# Substitutions in an antibody Fv against a Dabb family protein

The target is a Dabb family protein from Oceanispirochaeta.

Target sequence: MIKHVVMWTLKDKTKAEELKKAIDSMKGKISSLTDIECGINYNENADCDLVLISMHKTRQDLDAYQVDPIHKEVGVLIGGSVSSRHAVDFEY

Starting Fv, numbered sequentially along each chain: VH: QVHLEESGGGLVKPGGSLRLSCVASGFTFSSYWMSWIRQAPGKGLEWLSYISSTGSVTSNADSMKGRFTISRDNARSSLYLQVHSLRVEDTAVYYCARNTEDFDFVFDLFGHWGQGTLVTVSS VL: QSALTQPPSASGTPGQRVTISCSGSSSNSGRYLMHWYQQLPGTAPKLLIYSDDMRLSGVPDRFSGSRSGTSASLAISGLRSEDEADYYCAALDISLNETVFGTGTKVTVL

The two are predicted to dock like this:
Amino acid sequence: MIKHVVMWTLKDKTKAEELKKAIDSMKGKISSLTDIECGINYNENADCDLVLISMHKTRQDLDAYQVDPIHKEVGVLIGGSVSSRHAVDFEY
Amino acid sequence: QVHLEESGGGLVKPGGSLRLSCVASGFTFSSYWMSWIRQAPGKGLEWLSYISSTGSVTSNADSMKGRFTISRDNARSSLYLQVHSLRVEDTAVYYCARNTEDFDFVFDLFGHWGQGTLVTVSS
Amino acid sequence: QSALTQPPSASGTPGQRVTISCSGSSSNSGRYLMHWYQQLPGTAPKLLIYSDDMRLSGVPDRFSGSRSGTSASLAISGLRSEDEADYYCAALDISLNETVFGTGTKVTVL
Repeated sequence: MIKHVVMWTLKDKTKAEELKKAIDSMKGKISSLTDIECGINYNENADCDLVLISMHKTRQDLDAYQVDPIHKEVGVLIGGSVSSRHAVDFEY
Repeated sequence: QVHLEESGGGLVKPGGSLRLSCVASGFTFSSYWMSWIRQAPGKGLEWLSYISSTGSVTSNADSMKGRFTISRDNARSSLYLQVHSLRVEDTAVYYCARNTEDFDFVFDLFGHWGQGTLVTVSS
Repeated sequence: QSALTQPPSASGTPGQRVTISCSGSSSNSGRYLMHWYQQLPGTAPKLLIYSDDMRLSGVPDRFSGSRSGTSASLAISGLRSEDEADYYCAALDISLNETVFGTGTKVTVL
């Protein structure tokens, strides 16, 4: 099992709810995506504004998720809205 | 410190085949998606193919389907492009490239490039 | 295949501002993020700008990018002789699942 954790800073923090809605919309729609959740940071002292946590059965499933058409459509919105990205992938 | 070294170019006749290689160093090769891009003399850039870090996902430009096959050997830190049925218009410098941006979304961002290997297709 | 169209050339004198346009097809209207590459003579391309307006680390702030719909622009302020190069825009065409490069613009410093 793989967890994929991505943290972003946003160009415009007021967009956080819109971005969360778009990310959450992928849940249950991508066969290579076992589960997903998105959190909006509440702590003004934190480094990042938004987090995505996705789960995949294998590293190959994570690769397939990255190229899924649904993920790509959400990706245009996210990619235009963020100013930094940090990520950790790990087995559990 | 990231280094990509292409090889396997040269002169071939139309209808011929080549296997292009790219040896990587200075980074963990198995963690990165890789691409091939070419540039005909005096012309622009043309994306050809990508392969995922595991090798489980590949994609080719529609114009190249059936003639070009991308592969990788993570144990040897090597990327390959098998090219078949070569035509004069395939004459180009062929670059391997690493995706530098670790974005969650597959946007083909080519942050590090090799020096290229020249393929000349001529009778 | 969708094309990204650029002017074939642009020029300026040292210190001037030069802009390079990049126009996409209607099939990709508002659906891609624009990237920009510099290719100095005799060298491989290098990434300058990604996701419309984000500078890669180490790229001078006199390079800037913007996008409006299917049209994007690269600006070089304070033009220098070392900026003489070919410049390419690029984007992922989601419907084709392919990267598309622009036609290229040769920038000449006069």

All structures and binding effects here are computer predictions, not measurements.

## 1. Heavy Val57Tyr

Heavy Val57, in CDR-H2, rests against Asp63, Ala64 and Val67 on a target helix. With tyrosine here, predicted binding is reduced. The ring reaches only target Val67, and light Ile94 loses target Val76. A compact side chain probably follows this helical surface better. The starting design remains the current lead.

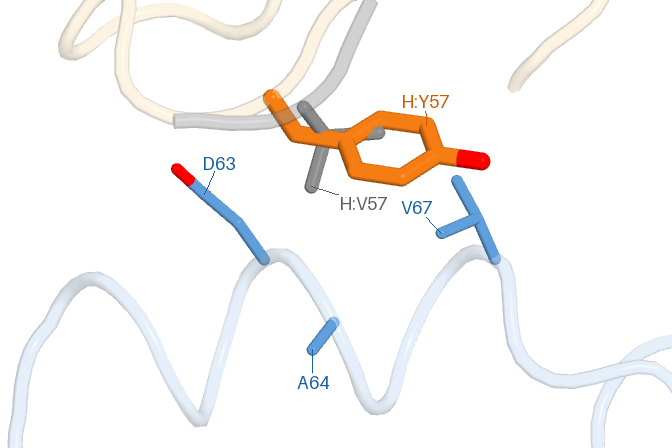
Heavy Val57Tyr beside target Asp63, Ala64 and Val67, with the old side chain gray, the new one orange and target residues blue. These views use one predicted model apiece and draw its polar contacts as dashes; a bond that most other predictions lack is treated as absent in the text.

## 2. Light Leu33Phe

Light Leu33, in CDR-L1, covers target Gly79. The phenylalanine variant is inferior by the score and is dropped. Its ring spreads over target Val76, Gly79 and Gly80, but light Leu92 lets go of target Lys72. Glycines leave a helix backbone exposed, so the larger ring may have little room to sink in without shifting its neighbors.

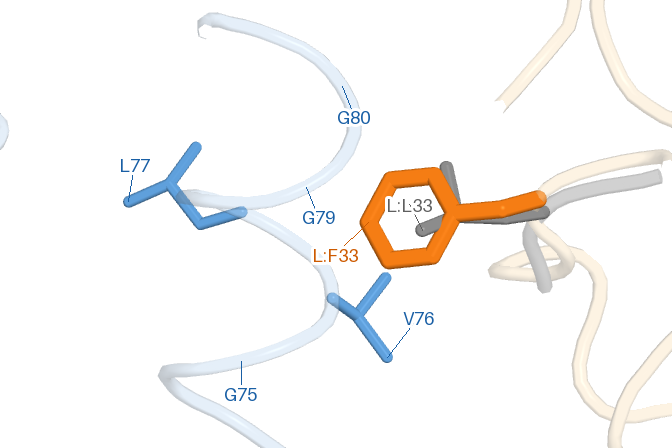
Light Leu33Phe near target Val76, Gly79 and Gly80.

## 3. Heavy Ser52Arg

Heavy Ser52, in CDR-H2, hydrogen-bonds to target Asp63. When arginine replaces it, predicted affinity falls, and the serine stays. Arginine forms a salt bridge with target Asp63 and a hydrogen bond to Gln66, but heavy Trp33 loses both those residues and heavy Val57 loses target Val67. The long side chain seems to win its polar contacts by displacing useful packing.

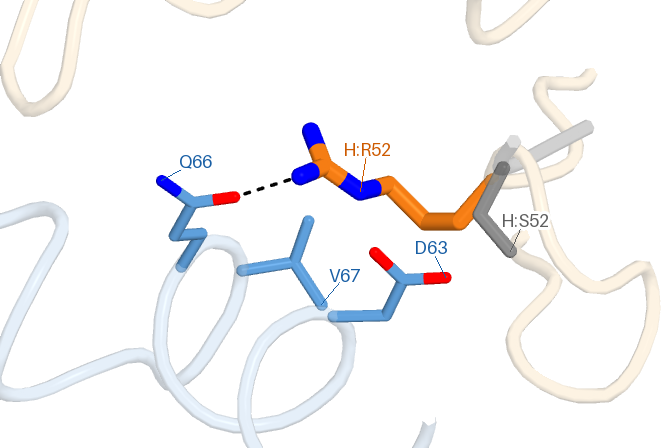
Heavy Ser52Arg with target Asp63, Gln66 and Val67.

## 4. Heavy Phe103Asp

Heavy Phe103, in CDR-H3, lies against Arg85 on a target strand. Aspartate leaves predicted binding essentially unchanged and is not adopted. It makes a salt bridge with the arginine, while heavy Asp102 ends up near target Asp89. That repulsion, with the loss of the ring, may cancel the new attraction.

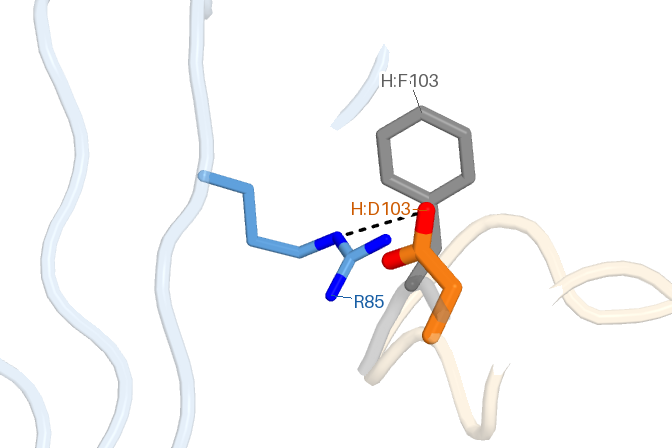
Heavy Phe103Asp next to target Arg85.

## 5. Heavy Ser53Ala

Heavy Ser53, in CDR-H2, only grazes target Asp63. The alanine variant is level with the current lead by the score, so serine remains. Alanine makes the same glancing contact, which suggests that the hydroxyl contributes little.

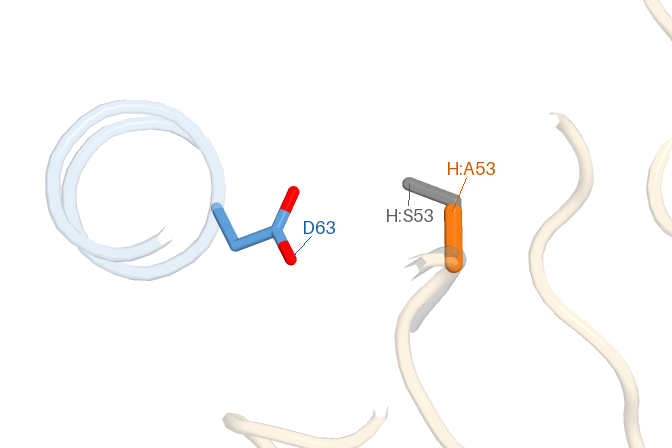
Heavy Ser53Ala near target Asp63.

## 6. Heavy Thr54Trp

Heavy Thr54, in CDR-H2, touches target Arg59 and hydrogen-bonds to target Asp63 through both side chain and backbone. Predicted binding is improved with tryptophan, and this variant becomes the current lead.

The indole itself finds no lasting partner, and heavy Ser52 also loses its hydrogen bond to target Asp63. Elsewhere, heavy Tyr50 gains a hydrogen bond to target Lys72, light Ser29 gains one to target Glu73, and heavy Phe105 reaches target Met26. The local contacts do not explain the gain, which may come from the Fv seating itself a little differently.

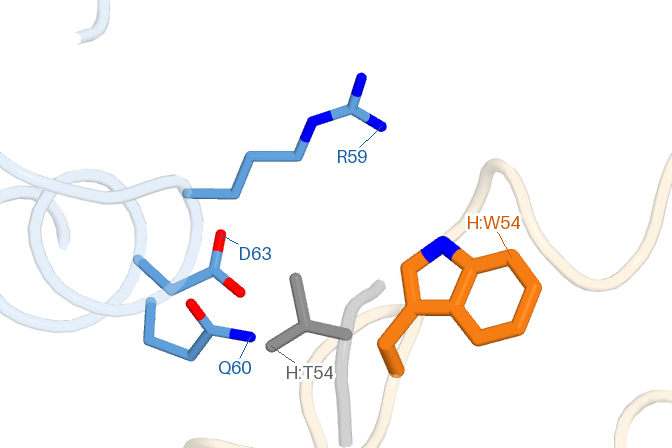
Heavy Thr54Trp with target Arg59, Gln60 and Asp63.

## 7. Heavy Asp104Trp

In the current lead, heavy Asp104 in CDR-H3 hydrogen-bonds to target His4 and Gln66 and touches target Arg85. Tryptophan goes in, and predicted affinity rises, giving a new lead.

The pose shifts. The indole settles between the target's helices and sheet, among Trp8, Met26, Leu52, His71, Val74, Gly75 and Ile78, and hydrogen-bonds to the side chain and backbone of His71. Heavy Phe103 now touches target Val82 and makes a backbone hydrogen bond to target Trp8, while heavy Glu101 takes over the salt bridge to target Arg85 from heavy Asp102. A likely reason for the gain is that an uncharged residue can enter this largely nonpolar pocket, where a carboxylate would be costly to bury.

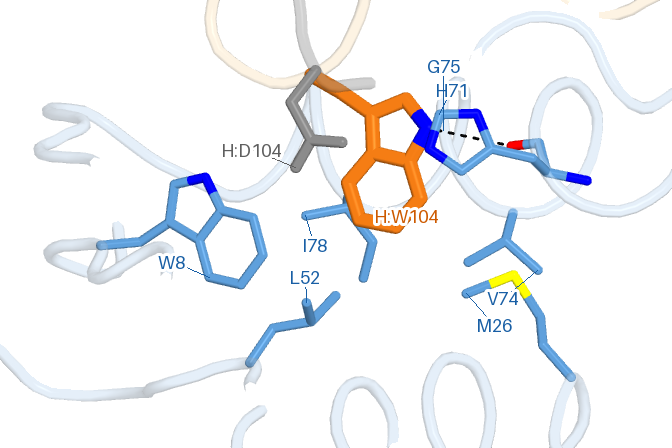
Heavy Asp104Trp among target Trp8, Met26, Leu52, His71 and Ile78.

## 8. Heavy Trp33Asn and heavy Phe105Tyr

Heavy Trp33, in CDR-H1, lies across target Asp63, Gln66 and Val67, and heavy Phe105, in CDR-H3, meets target Lys72 and Gly75. With both substituted, predicted binding is greatly reduced, and neither change is kept. Asn33 holds no persistent contact, and Tyr105 merely brushes target Gly75. Heavy Val106 and Phe107 also come away from target Gln66 and Val67. Packing appears to loosen along this face, though the variant cannot apportion the loss between its substitutions.

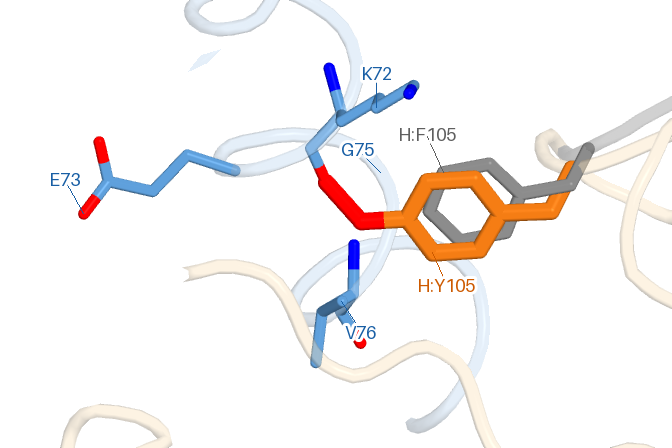
Heavy Phe105Tyr near target Lys72, Glu73, Gly75 and Val76.

## 9. Light Asn97Asp

Light Asn97, in CDR-L3, hydrogen-bonds to target Lys72. Predicted affinity holds about steady with aspartate, so the lead keeps asparagine. The hydrogen bond becomes a salt bridge, but the added attraction may only repay the cost of stripping water from the charges.

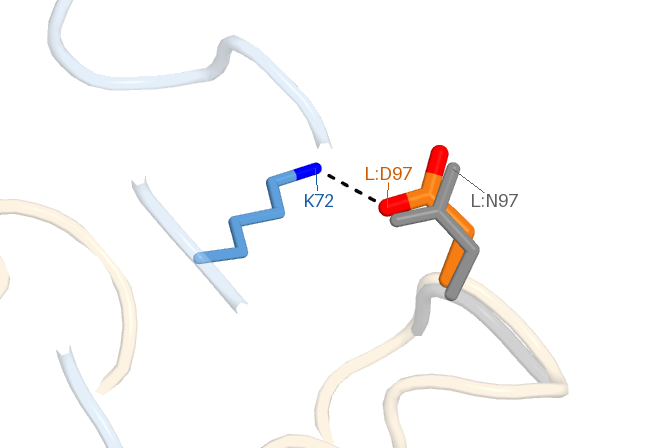
Light Asn97Asp beside target Lys72.

## 10. Heavy Ser56Tyr

Heavy Ser56, in CDR-H2, touches target Gln60. Tyrosine leaves predicted binding about where it was and is not retained. The ring extends the contact to target Arg59 and Asp63, but covering these polar side chains probably buries little hydrophobic surface.

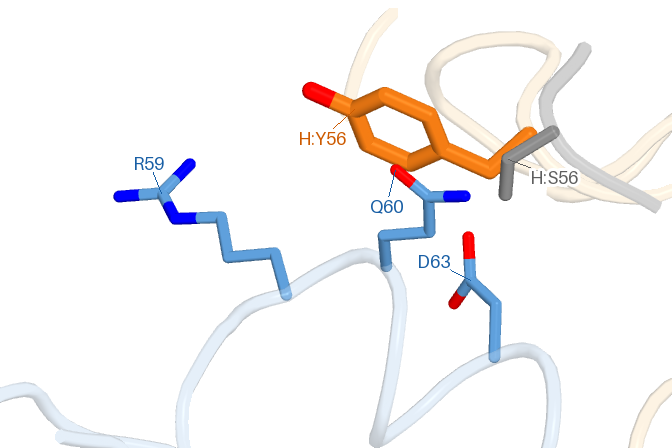
Heavy Ser56Tyr with target Arg59, Gln60 and Asp63.

## 11. Light Asn97Glu

Light Asn97, the hydrogen-bond partner of target Lys72, now becomes glutamate. By the score, the variant is on a par with the current lead, which stands. Glutamate forms a salt bridge just as aspartate does. Since neither length helps, a neutral polar partner seems sufficient for this lysine.

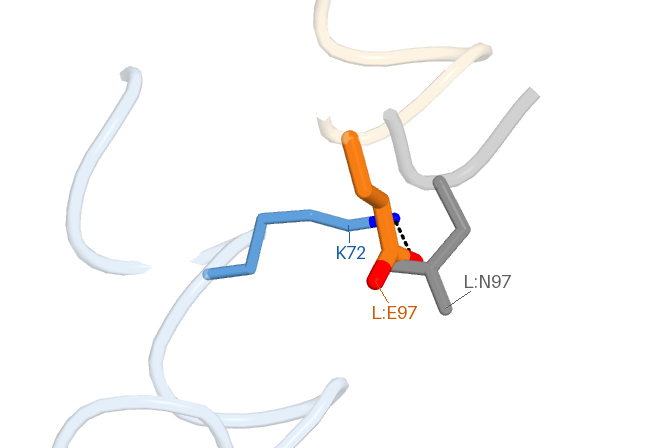
Light Asn97Glu beside target Lys72.

## 12. Heavy Trp33Ser and light Ser51Leu

Serine replaces heavy Trp33, which covers target Asp63, Gln66 and Val67, and leucine replaces light Ser51, a CDR-L2 residue with no regular partner. Predicted affinity falls steeply, and the pair is discarded. Leu51 reaches target Gly79, but Ser33 stays out of contact. Heavy Trp104 also loses a hydrogen bond to target His71, and heavy Phe105 and Val106 lose target Lys72 and Gln66. The missing indole, shared with variant 8, is the natural suspect, although a second substitution again clouds the comparison.

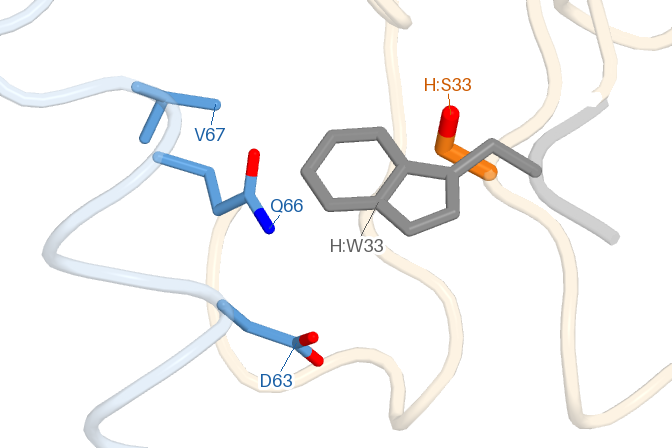
Heavy Trp33Ser with target Asp63, Gln66 and Val67.

## 13. Light Met54Phe

Light Met54, in CDR-L2, makes only fleeting contact with target Ser83. Predicted binding is effectively unchanged by phenylalanine, and methionine stays. The ring leans on target Lys11 and Ser83, but as in variant 10, extra contact at a polar margin appears to be worth little.

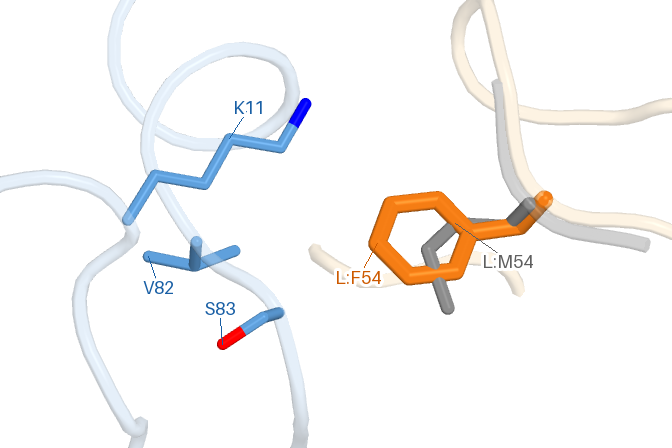
Light Met54Phe near target Lys11, Val82 and Ser83.

## 14. Heavy Trp33Asn

This time the substitution of heavy Trp33, over target Asp63, Gln66 and Val67, is made alone. The variant is far inferior by the score, so tryptophan remains. Asparagine fails to engage the helix, and the effect spreads to CDR-H3: heavy Glu101 loses its salt bridge to target Arg85, and heavy Phe103 loses target Trp8 and Val82. The indole probably both grips the helix and helps position that loop. Its removal could by itself account for variants 8 and 12.

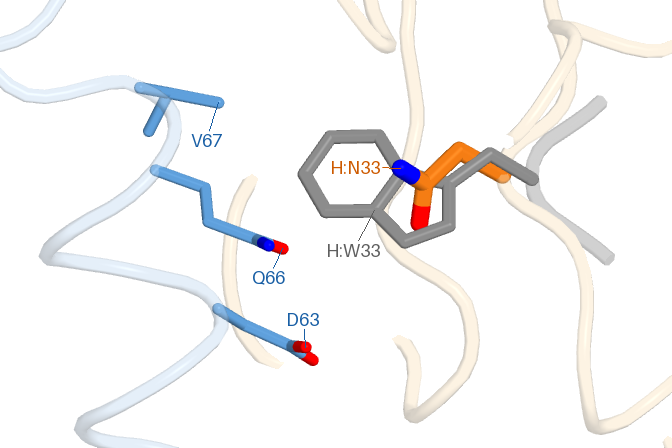
Heavy Trp33Asn with target Asp63, Gln66 and Val67.

## 15. Heavy Trp104Thr

Heavy Trp104 fills the pocket lined by target Trp8, Met26, Leu52 and Ile78 and hydrogen-bonds to target His71. With the much smaller threonine, predicted affinity is about the same, and the lead keeps tryptophan.

Threonine still touches target Trp8, Gly75 and Ile78 and hydrogen-bonds to the Gly75 backbone. Its neighbors may make up the difference, since heavy Phe103 gains target Arg85 and heavy Phe105 gains target His71. The benefit in variant 7 may therefore owe more to replacing a charge with a residue that fits than to filling the whole pocket.

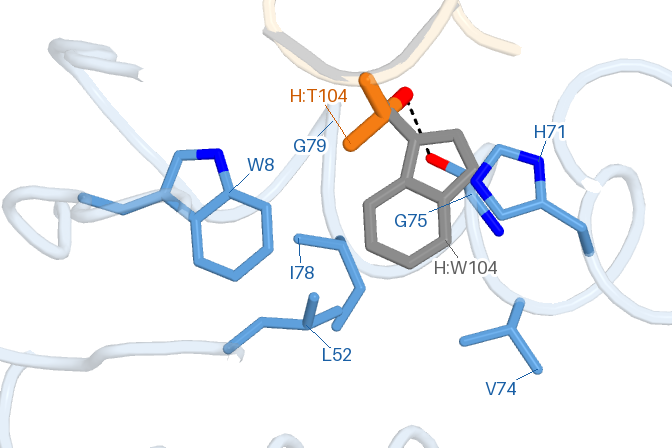
Heavy Trp104Thr among target Trp8, Leu52, His71, Gly75 and Ile78.

## 16. Heavy Ser52Lys and heavy Trp104Tyr

Heavy Ser52, against target Asp63, becomes lysine, and heavy Trp104, in the pocket, becomes tyrosine. Predicted binding is sharply reduced, and both substitutions are dropped. Lys52 makes a salt bridge with target Asp63 and a hydrogen bond to Gln66, while heavy Trp33 loses that glutamine, echoing variant 3. Tyr104 is out of the pocket, just skimming target Arg85. Crowding at heavy 52, the vacated pocket or both could be responsible.

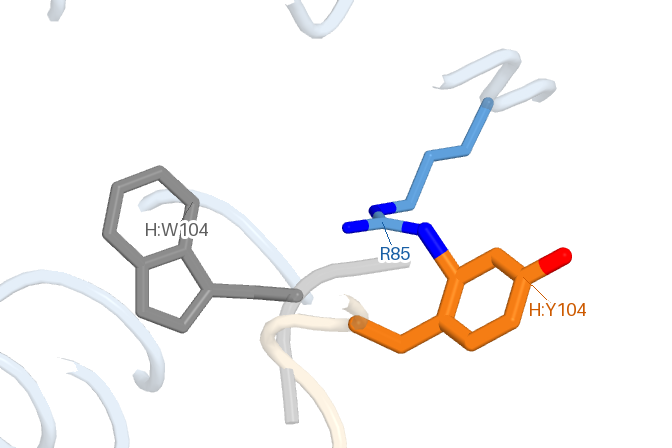
Heavy Trp104Tyr near target Arg85, with the previous binder superposed on the new pose.

## 17. Heavy Glu101Ile and heavy Phe107Tyr

Both positions are in CDR-H3, where Glu101 forms a salt bridge with target Arg85 and Phe107 rests on target Val67. The double variant is superior by the score and becomes the current lead.

Ile101 still lies against target Arg85, without the salt bridge, and Tyr107 keeps target Val67. Heavy Trp33 loses target Gln66. These contacts offer no clear explanation. Shedding a charge from the acidic loop might ease its burial, but neither substitution can be credited separately.

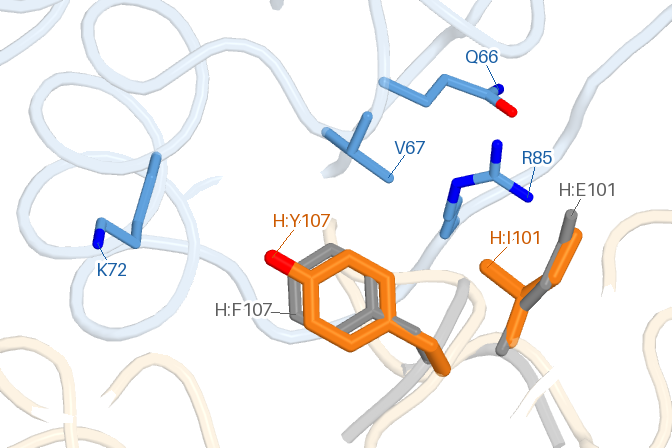
Heavy Phe107Tyr and Glu101Ile with target Gln66, Val67, Lys72 and Arg85.

## 18. Heavy Val57Pro and heavy Tyr107Trp

Heavy Val57 touches target Asp63 and Val67, and heavy Tyr107 shares that valine. With proline and tryptophan in their places, predicted affinity falls, so the lead stands. Pro57 keeps the valine's partners, and Trp107 adds contact with target Lys72 and a hydrogen bond to the target Gln66 backbone. However, heavy Ser56 loses target Gln60, and light Tyr32 loses target Val76 and Gly79. A stiffer CDR-H2 or a bulkier CDR-H3 may be unsettling the fit.

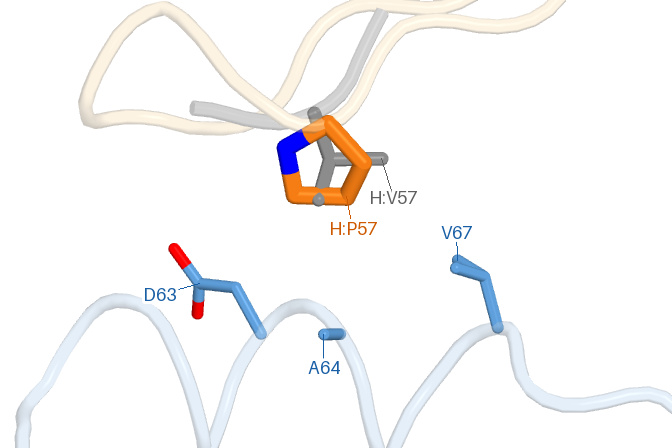
Heavy Val57Pro against target Asp63, Ala64 and Val67.

## The resulting design

The best design is variant 17, which carries heavy Thr54Trp, Glu101Ile, Asp104Trp and Phe107Tyr with the original light chain. Its predicted binding is greatly improved over the start, and its interface is modelled with confidence.

Final Fv: VH: QVHLEESGGGLVKPGGSLRLSCVASGFTFSSYWMSWIRQAPGKGLEWLSYISSWGSVTSNADSMKGRFTISRDNARSSLYLQVHSLRVEDTAVYYCARNTIDFWFVYDLFGHWGQGTLVTVSS VL: QSALTQPPSASGTPGQRVTISCSGSSSNSGRYLMHWYQQLPGTAPKLLIYSDDMRLSGVPDRFSGSRSGTSASLAISGLRSEDEADYYCAALDISLNETVFGTGTKVTVL

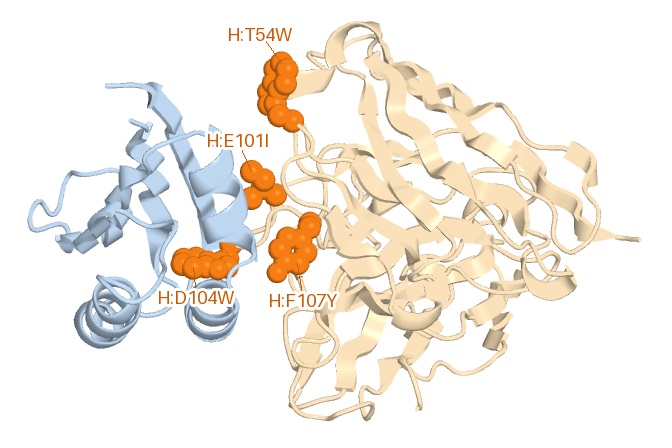
The final complex, with the target pale blue, the binder pale orange and the side chains that differ from the start shown as orange spheres.

## What this target wants from a binder

On the target helix bearing Asp63 and Val67, the predictions favor a large aromatic at heavy 33, where every variant with a small polar residue is far inferior. Around it they favor a small serine at heavy 52, a compact valine at heavy 57 and an aromatic such as tyrosine at heavy 107. Long basic residues at heavy 52 are best avoided despite their salt bridges.

At the pocket formed by target Trp8, Met26, Leu52 and Ile78, they favor an uncharged heavy 104 that sits inside and hydrogen-bonds to the adjoining helix. Tryptophan and threonine both serve, aspartate is poorer, and tyrosine, seen only in a double variant, stays outside. Heavy Phe103 and Phe105 flank this position, while light Tyr32, Leu33 and Ile94 cover the target helix from Lys72 to Gly80. Leucine is preferred to phenylalanine at light 33.

The predictions give no clear reward for new salt bridges to target Lys72 or Arg85, and isoleucine is acceptable against the latter. Nor do they reward added rings at heavy 56 or light 54. Tryptophan at heavy 54 is favored, apparently indirectly. Overall, they favor keeping heavy Trp33 on the helix and CDR-H3 in the pocket over adding contacts that disturb either.